# Mutating a minibinder against a winged helix-turn-helix protein

The target was a winged helix-turn-helix domain-containing protein from Bacillota.

Target sequence: MRTIQDILKIDDHYQLDINRQLLLKNGFSIGLSRIECRILYYLALHLGRPVPSEQIVAYVWGDESYISKQSLYVYINRVRKHLEDDPKHPKHLLTIHGFGYILALHGTAEGS

Starting minibinder sequence: MSEEAEELIDILYDRREEFLEDIENEELISDENIEELKEILEKLKEIFIKEGYDPYDIQSPYSYLDYVEFVEFMVEAKKKQ

This is the structural model for those sequences.
């Protein structure tokens, strides 16, 4: 079995180069901050499944303080500006109010 | 989506972008701005319901719940000032 170094495939149009902190979107590279990359990576590991905010915070910052949730909100919206075609109307990184977030790939390679 | 709903979303989005920059600069958060945004959210919710959308449905392609969380974030951030 081979490991694919540096690249996590999210779907056919989006890949994440973890070591270089790049979102590969439709063949273009978009730079991410360290925190943005960690958030997107973690959500991609749970692709299609809601992830509680507390769990994301614990992964990225190692605690669940109010400050960390405020930071999560800031970075979620920064990730959306890179990921979404229109961040005013996100289609992939969706809020589940009072719970957390889901990374959803409408029109995935599964064709469903 | 109606033109009215899109105008309200544009306002909420622009205000959020301004707020996220302002909080990094430790700007004071106004009660008047919070109340204005709550009114916009209520109008947006009413439009969604009128147009047959459930504003609490996570499968909605619109960001209503995310803007609710934006205003909740402002309220919590103001408490720390």
């Amino acid at each position: 079995m081979r490991t694919i170094q540096d690249i996590l495939k999210i779907d056919d149009h989006y890949q994440l180069d973890i070591n270089r902190q790049l979102l590969l979107k439709n063949g273009f590279s978009i730079g991410l901050s360290r925190i943005e990359c960690r958030i997107l990576y973690y959500l991609a590991l749970h692709l299609g499944r809601p992830v509680p905010s507390e769990q994301i915070v614990a992964y990225v910052w190692g605690d669940e303080s109010y400050i960390s949730k405020q930071s999560l909100y800031v970075y979620i919206n920064r990730v959306r500006k890179h990921l979404e075609d229109d961040p005013k109307h996100p289609k992939h990184l969706l809020t589940i109010h009072g719970f957390g977030y889901i990374l959803a790939l409408h029109g995935t390679a599964e064709g469903s | 989506m109606s033109e009215e709903a899109e105008e309200l979303i544009d306002i909420l989005y622009d205000r959020r972008e301004e707020f996220l920059e302002d909080i990094e600069n430790e700007e004071l958060i106004s009660d008047e701005n919070i109340e204005e945004l709550k009114e916009i959210l209520e109008k947006l919710k009413e439009i969604f319901i009128k147009e047959g959308y459930d504003p609490y449905d996570i499968q909605s392609p619109y960001s209503y719940l995310d803007y609710v969380e934006f205003v909740e974030f402002m309220v919590e951030a103001k408490k720390k000032q």

All structures and outcomes described here are computed predictions, unverified by measurement.

## Helix 1 and the edges of helix 3

The first step applied E76M to the starting sequence, the initial working design. In the binder's helix 3, E76 only grazed target Q70. The predicted binding outlook was neutral. Methionine grazed Q70 too, while binder E69 gained a hydrogen bond to target Y101. A position so peripheral probably had little use for either charge or hydrophobic surface, and the mutation was not kept.

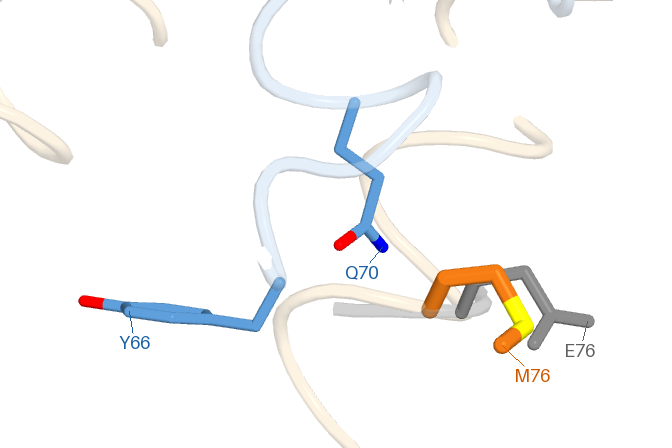
E76M beside target Y66 and Q70, with the old side chain gray, the new one orange and target residues blue. In every panel, a dashed line is a polar contact in that particular model; the discussion ignores those that don't recur across predictions.

Next, E17D shortened a helix 1 glutamate that formed a salt bridge with target K81. Predicted binding worsened. Aspartate preserved the bridge, but binder L20 lost its packing against target V74, as did binder D66 against target T95. Reaching the lysine with a shorter side chain may have strained the fit elsewhere. E17 stayed.

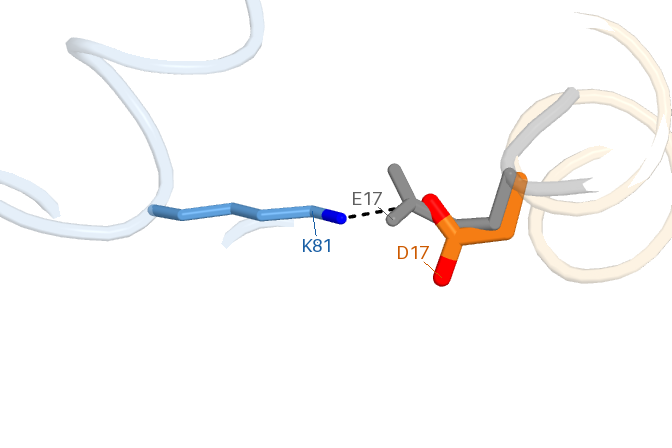
E17D beside target K81.

R16A trimmed a helix 1 arginine that both hydrogen-bonded to and lay against target Y73 and N77. With it applied, binding was presumably reduced. The variant could not be placed reliably on the target, so its contacts were unknown. Alanine likely lacked the reach and polar groups needed here, and R16 remained.

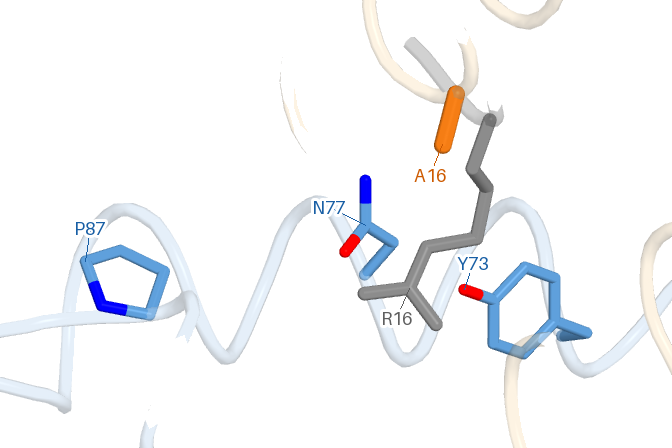
R16A with target Y73, N77 and P87.

Through Y13E, helix 1 exchanged a ring that rested on target P87 and K88 for an acid. Modelled affinity fell. Glutamate still touched K88, which binder I9 now reached as well, but the P87 contact disappeared. Aromatic rings sit well against proline, and a negative charge near the lysine apparently could not compensate. The tyrosine was retained.

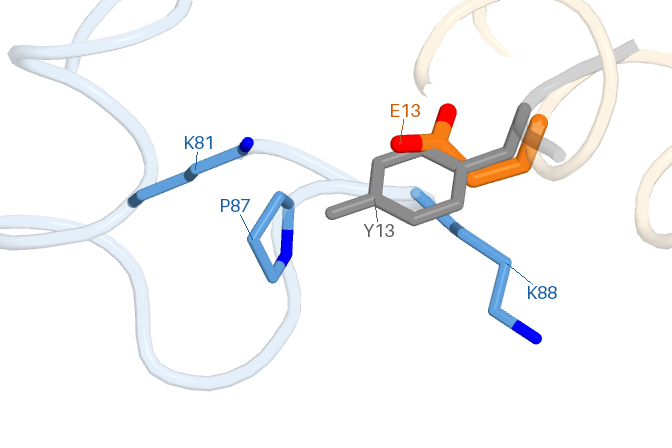
Y13E with target K81, P87 and K88.

R16M put a long, flexible, uncharged side chain in place of the arginine that engaged target Y73 and N77. This variant was expected to bind far more weakly than the working design and was dropped. No dependable arrangement of the complex emerged. Length alone seemed unable to substitute for arginine's charged, hydrogen-bonding tip.

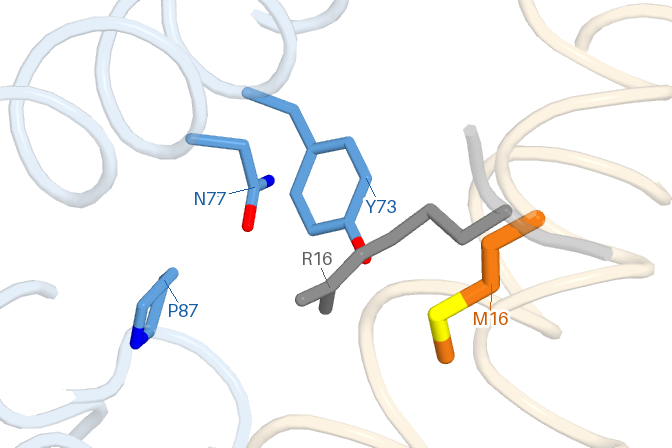
R16M superimposed on the earlier design's pose, with target Y73, N77 and P87.

D10L replaced a helix 1 aspartate that formed a salt bridge with target K88. The computed outlook for binding was neutral. Leucine nestled against the same lysine, whose side chain is largely hydrocarbon, so nonpolar contact may have offset the lost charge pair. The working design kept D10.

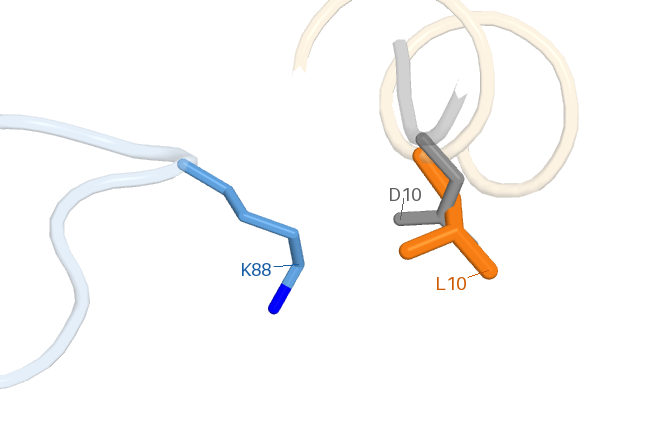
D10L beside target K88.

In helix 3, Y67D changed a tyrosine that only brushed target K88. Predicted binding held. Aspartate made no lasting target contact, and other interactions were reshuffled: binder R16 lost its hydrogen bond to target Y73, for example, while binder E69 gained one to target Y101. Gains and losses may have balanced, and the mutation was left out.

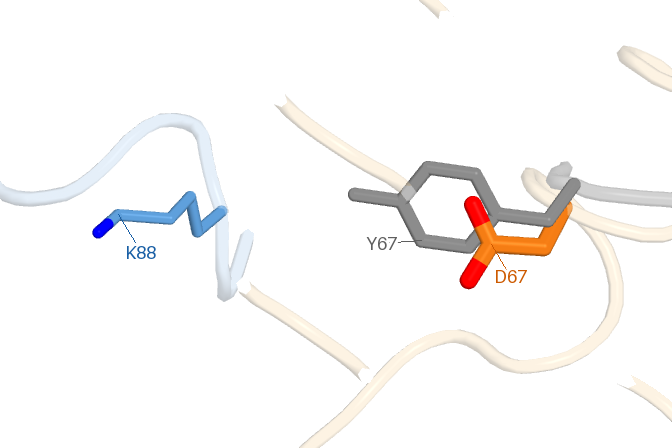
Y67D beside target K88.

E17R reversed the charge of the helix 1 residue paired with target K81. With this mutation, binding was predicted to be reduced, so E17 stayed. Arginine found no stable partner and, despite new contacts elsewhere, binder L20 and D66 again lost their packing on target V74 and T95. Together with E17D, this suggested that both negative charge and glutamate's length mattered.

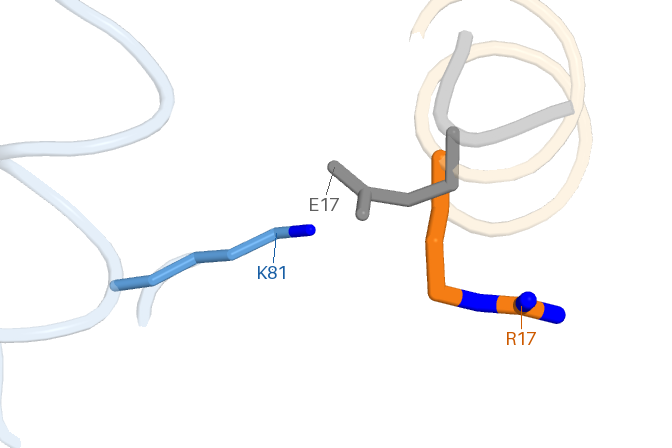
E17R beside target K81.

## The loop before helix 3, and the face of helix 1

S63Q lengthened a binder loop residue that sat against target P90. Computed affinity rose, and the mutation entered the working design. Glutamine lay against target T95 and hydrogen-bonded to its backbone. The binder also shifted, forming a salt bridge from its E69 to target K69, losing the one from its E24 to target R78, and moving its R16 away from the similarly charged target R80. Reaching a strand backbone with the longer amide probably helped, although the repositioning may have contributed.

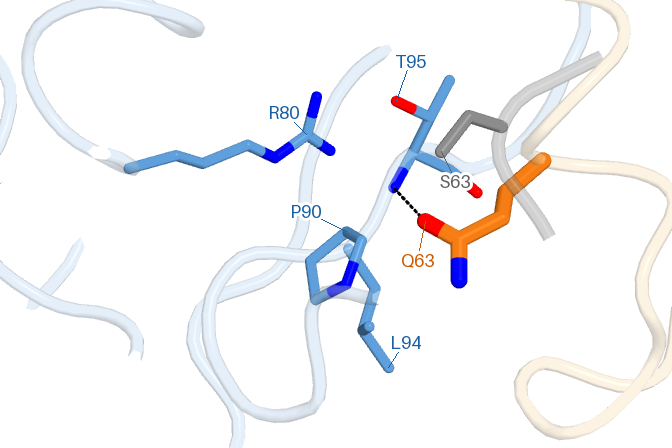
S63Q with target R80, P90, L94 and T95, the old binder superimposed on the new pose.

Near the start of helix 1, E6S replaced a glutamate that hydrogen-bonded to target H89. Binding was expected to be on par with that of the working design. Serine made no persistent contact, suggesting that this outlying hydrogen bond was worth little, as is common where water competes for the same groups. The mutation was not carried forward.

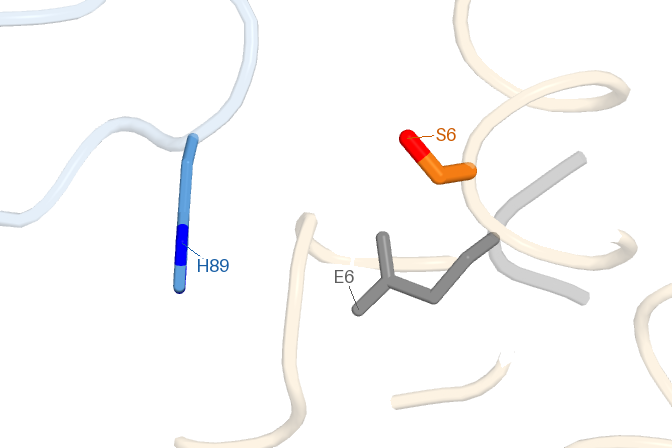
E6S beside target H89.

R16L placed a branched hydrophobic residue where the helix 1 arginine still engaged target Y73 and N77. The predicted binding outlook was strongly negative, and the variant was discarded. Its position on the target was too uncertain to assign contacts. Like alanine and methionine, leucine presumably suffered from being unable to reproduce arginine's hydrogen bonds.

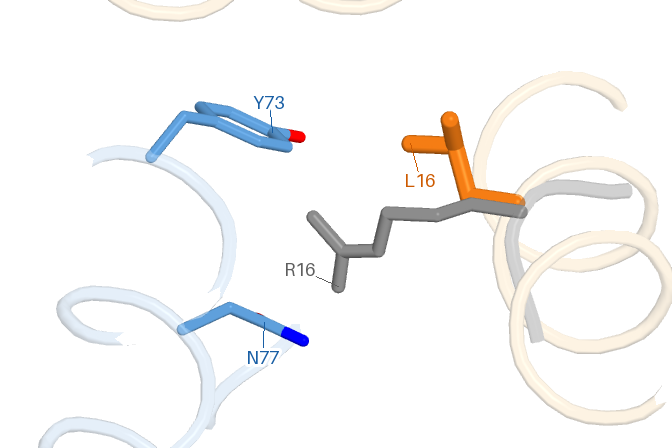
R16L superimposed on the earlier design's pose, with target Y73 and N77.

R16F then presented an aromatic ring to the arginine's partners, target Y73 and N77. Modelled binding worsened sharply, again without a trustworthy bound structure. A ring can stack against tyrosine, but every nonpolar replacement had fared poorly, pointing to a need for arginine's polar end. R16 was retained.

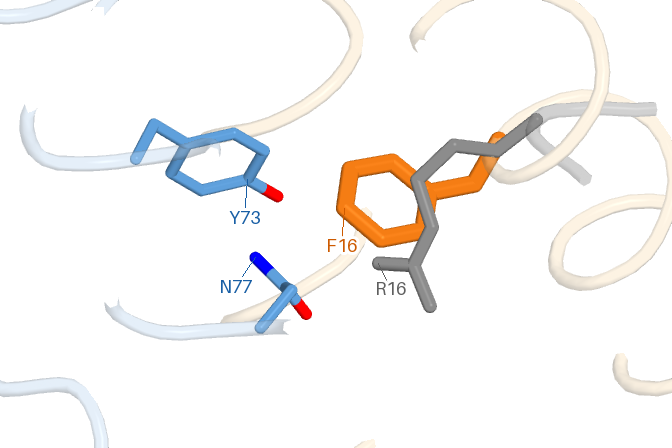
R16F with target Y73 and N77.

## Helix 3 and the binder's loops

E72R reversed the charge of a helix 3 glutamate that leaned on target Q70. With it applied, binding was presumably reduced. Arginine kept that contact but sat near the positive target K69, and binder D66 lost its salt bridge to target R80 and its hydrogen bond to target T95. Repulsion may have unsettled the helix. The working design kept E72.

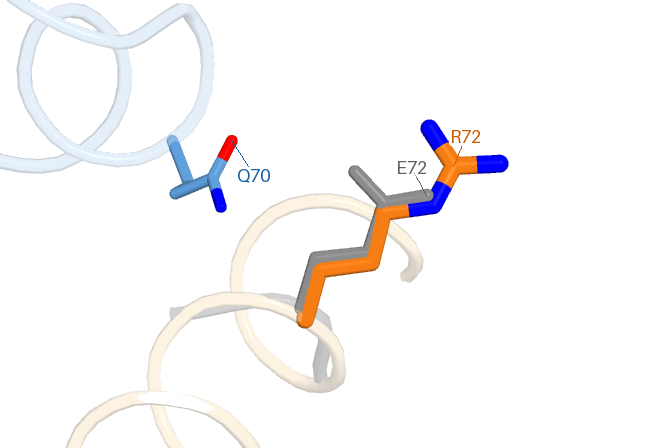
E72R beside target Q70.

Through I58Y, a binder loop residue resting on target I96 became aromatic. Predicted affinity rose, and the mutation joined S63Q in the working design. Tyrosine spread across target L94, I96 and I102, and wider coverage of this hydrophobic strand surface was the likely benefit. The binder moved as well, bringing its M1 and I9 against target H89 and giving up the salt bridge from its E69 to target K69.

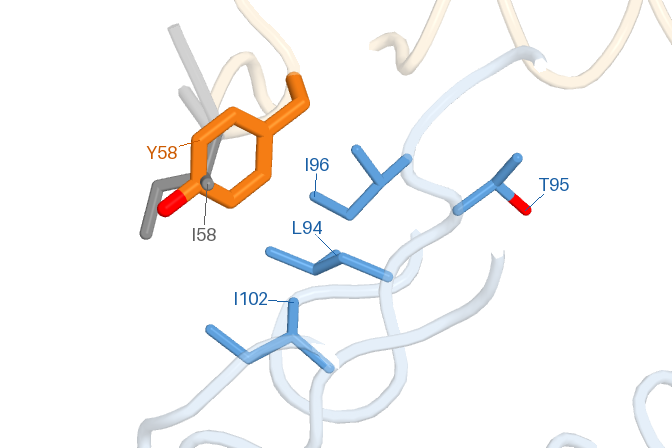
I58Y with target L94, T95, I96 and I102.

I29V shortened a residue in another binder loop that had no sustained contact with the target. The variant was expected to bind more strongly than the working design, and so replaced it. Valine did not engage the target either, although binder I23 now met target V74 and binder R16 stopped packing against target N77. These contacts did not clearly explain the result.

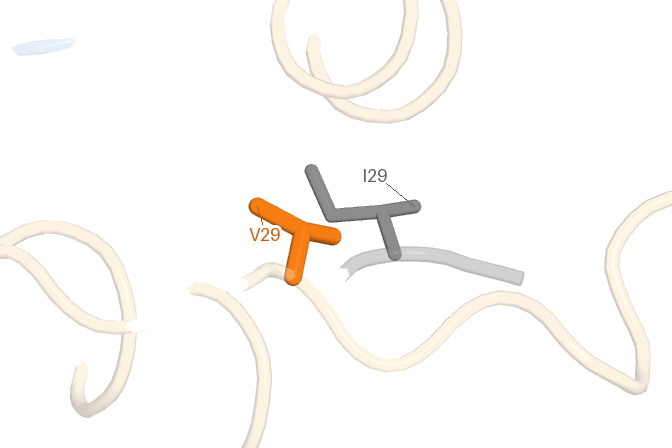
I29V, with no target residue near enough to be drawn.

Q59Y added a ring beside binder Y58, replacing a loop glutamine that had no regular target partner. The modelled binding outlook was strongly negative. The new tyrosine reached target L94, but Y58 lost that contact; binder I23 also left target V74, and binder D66 lost a hydrogen bond to target Y73. The neighboring rings may have competed for the same surface. Q59 stayed.

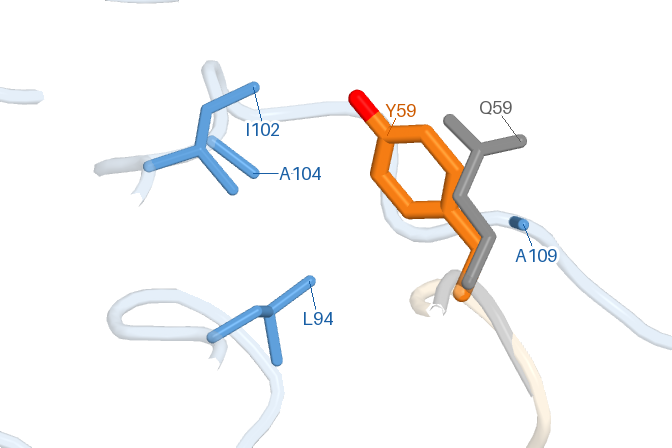
Q59Y with target L94, I102, A104 and A109.

## The target-facing side of helix 3

D66M replaced a helix 3 aspartate that formed a salt bridge with target R80 and both touched and hydrogen-bonded to target Y73 and T95. Predicted binding worsened greatly, and the mutation was rejected. Methionine lay against target R80 and P90 without any of those polar bonds, and binder R16 lost its hydrogen bond to target Y73. The aspartate probably anchored a polar network that nonpolar contact could not replace.

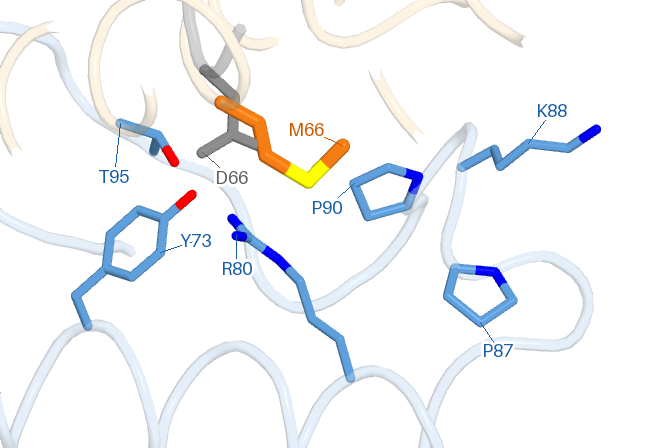
D66M with target Y73, R80, P87, K88, P90 and T95.

F73K swapped a helix 3 ring that covered target K69, Q70 and Y73 for a flexible, positive side chain. With it applied, computed binding was reduced. Lysine still touched target Y73 and made a backbone hydrogen bond with target Q70, but binder R16 and D66 lost their hydrogen bonds to that tyrosine. The ring may have helped hold it in place for them, and binder F73 was retained.

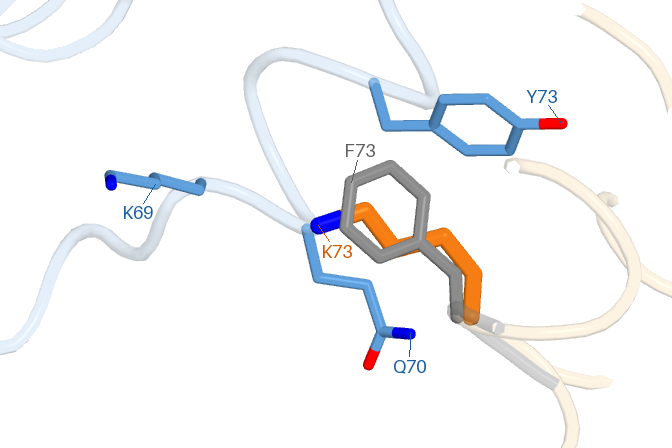
F73K with target K69, Q70 and Y73.

E72K modified the helix 3 glutamate that by now rested on target H97 and hydrogen-bonded to it. Predicted affinity fell steeply, so E72 stayed. Lysine lay against target Q70 instead, and the binder shifted, with its M1 and I9 leaving target H89. As with E72R, positive charge seemed ill-suited to this basic surface, and losing the H97 bond may have added to the cost.

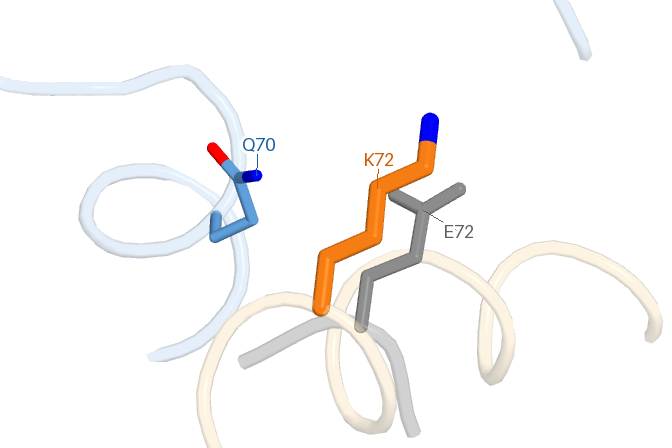
E72K beside target Q70, the old binder superimposed on the new pose.

## The interface as a whole

The best design carried I29V/I58Y/S63Q. It was predicted to bind far better than the starting design, and its interface was modelled with confidence.

Final sequence: MSEEAEELIDILYDRREEFLEDIENEELVSDENIEELKEILEKLKEIFIKEGYDPYDYQSPYQYLDYVEFVEFMVEAKKKQ

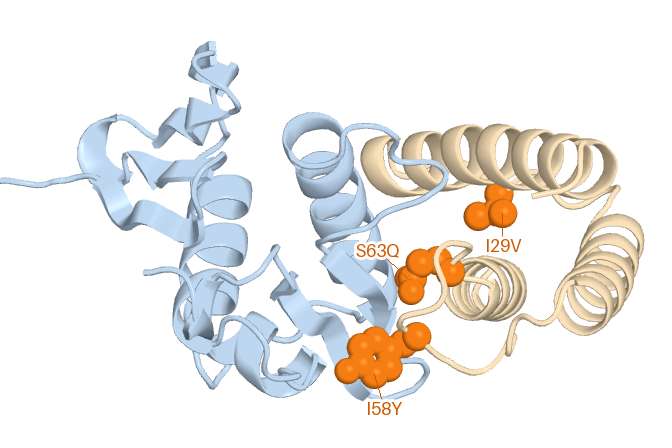
The final complex, with the target pale blue, the binder pale orange and side chains that differ from the start as orange spheres.

The predictions favored a binder built around target Y73, with arginine at binder position 16 bonding to target Y73 and N77, aspartate at 66 linking target Y73, R80 and T95, and phenylalanine at 73 resting alongside. They also favored tyrosine at binder position 13 against target P87, glutamate at 17 reaching target K81, and glutamate at 72 near target H97.

In the binder's loops, they preferred an aromatic residue at 58 over target L94, I96 and I102, glutamine at 63 reaching the backbone of target T95 and, for unclear reasons, valine at 29. Binder positions 6, 10, 67 and 76 each tolerated the one replacement tried.

The changes to avoid in the binder, according to the predictions, were nonpolar residues at 16 or 66, positive charge at 17, 72 or 73, a shorter acid at 17, an acid in place of the ring at 13, and a tyrosine at 59 beside the one at 58.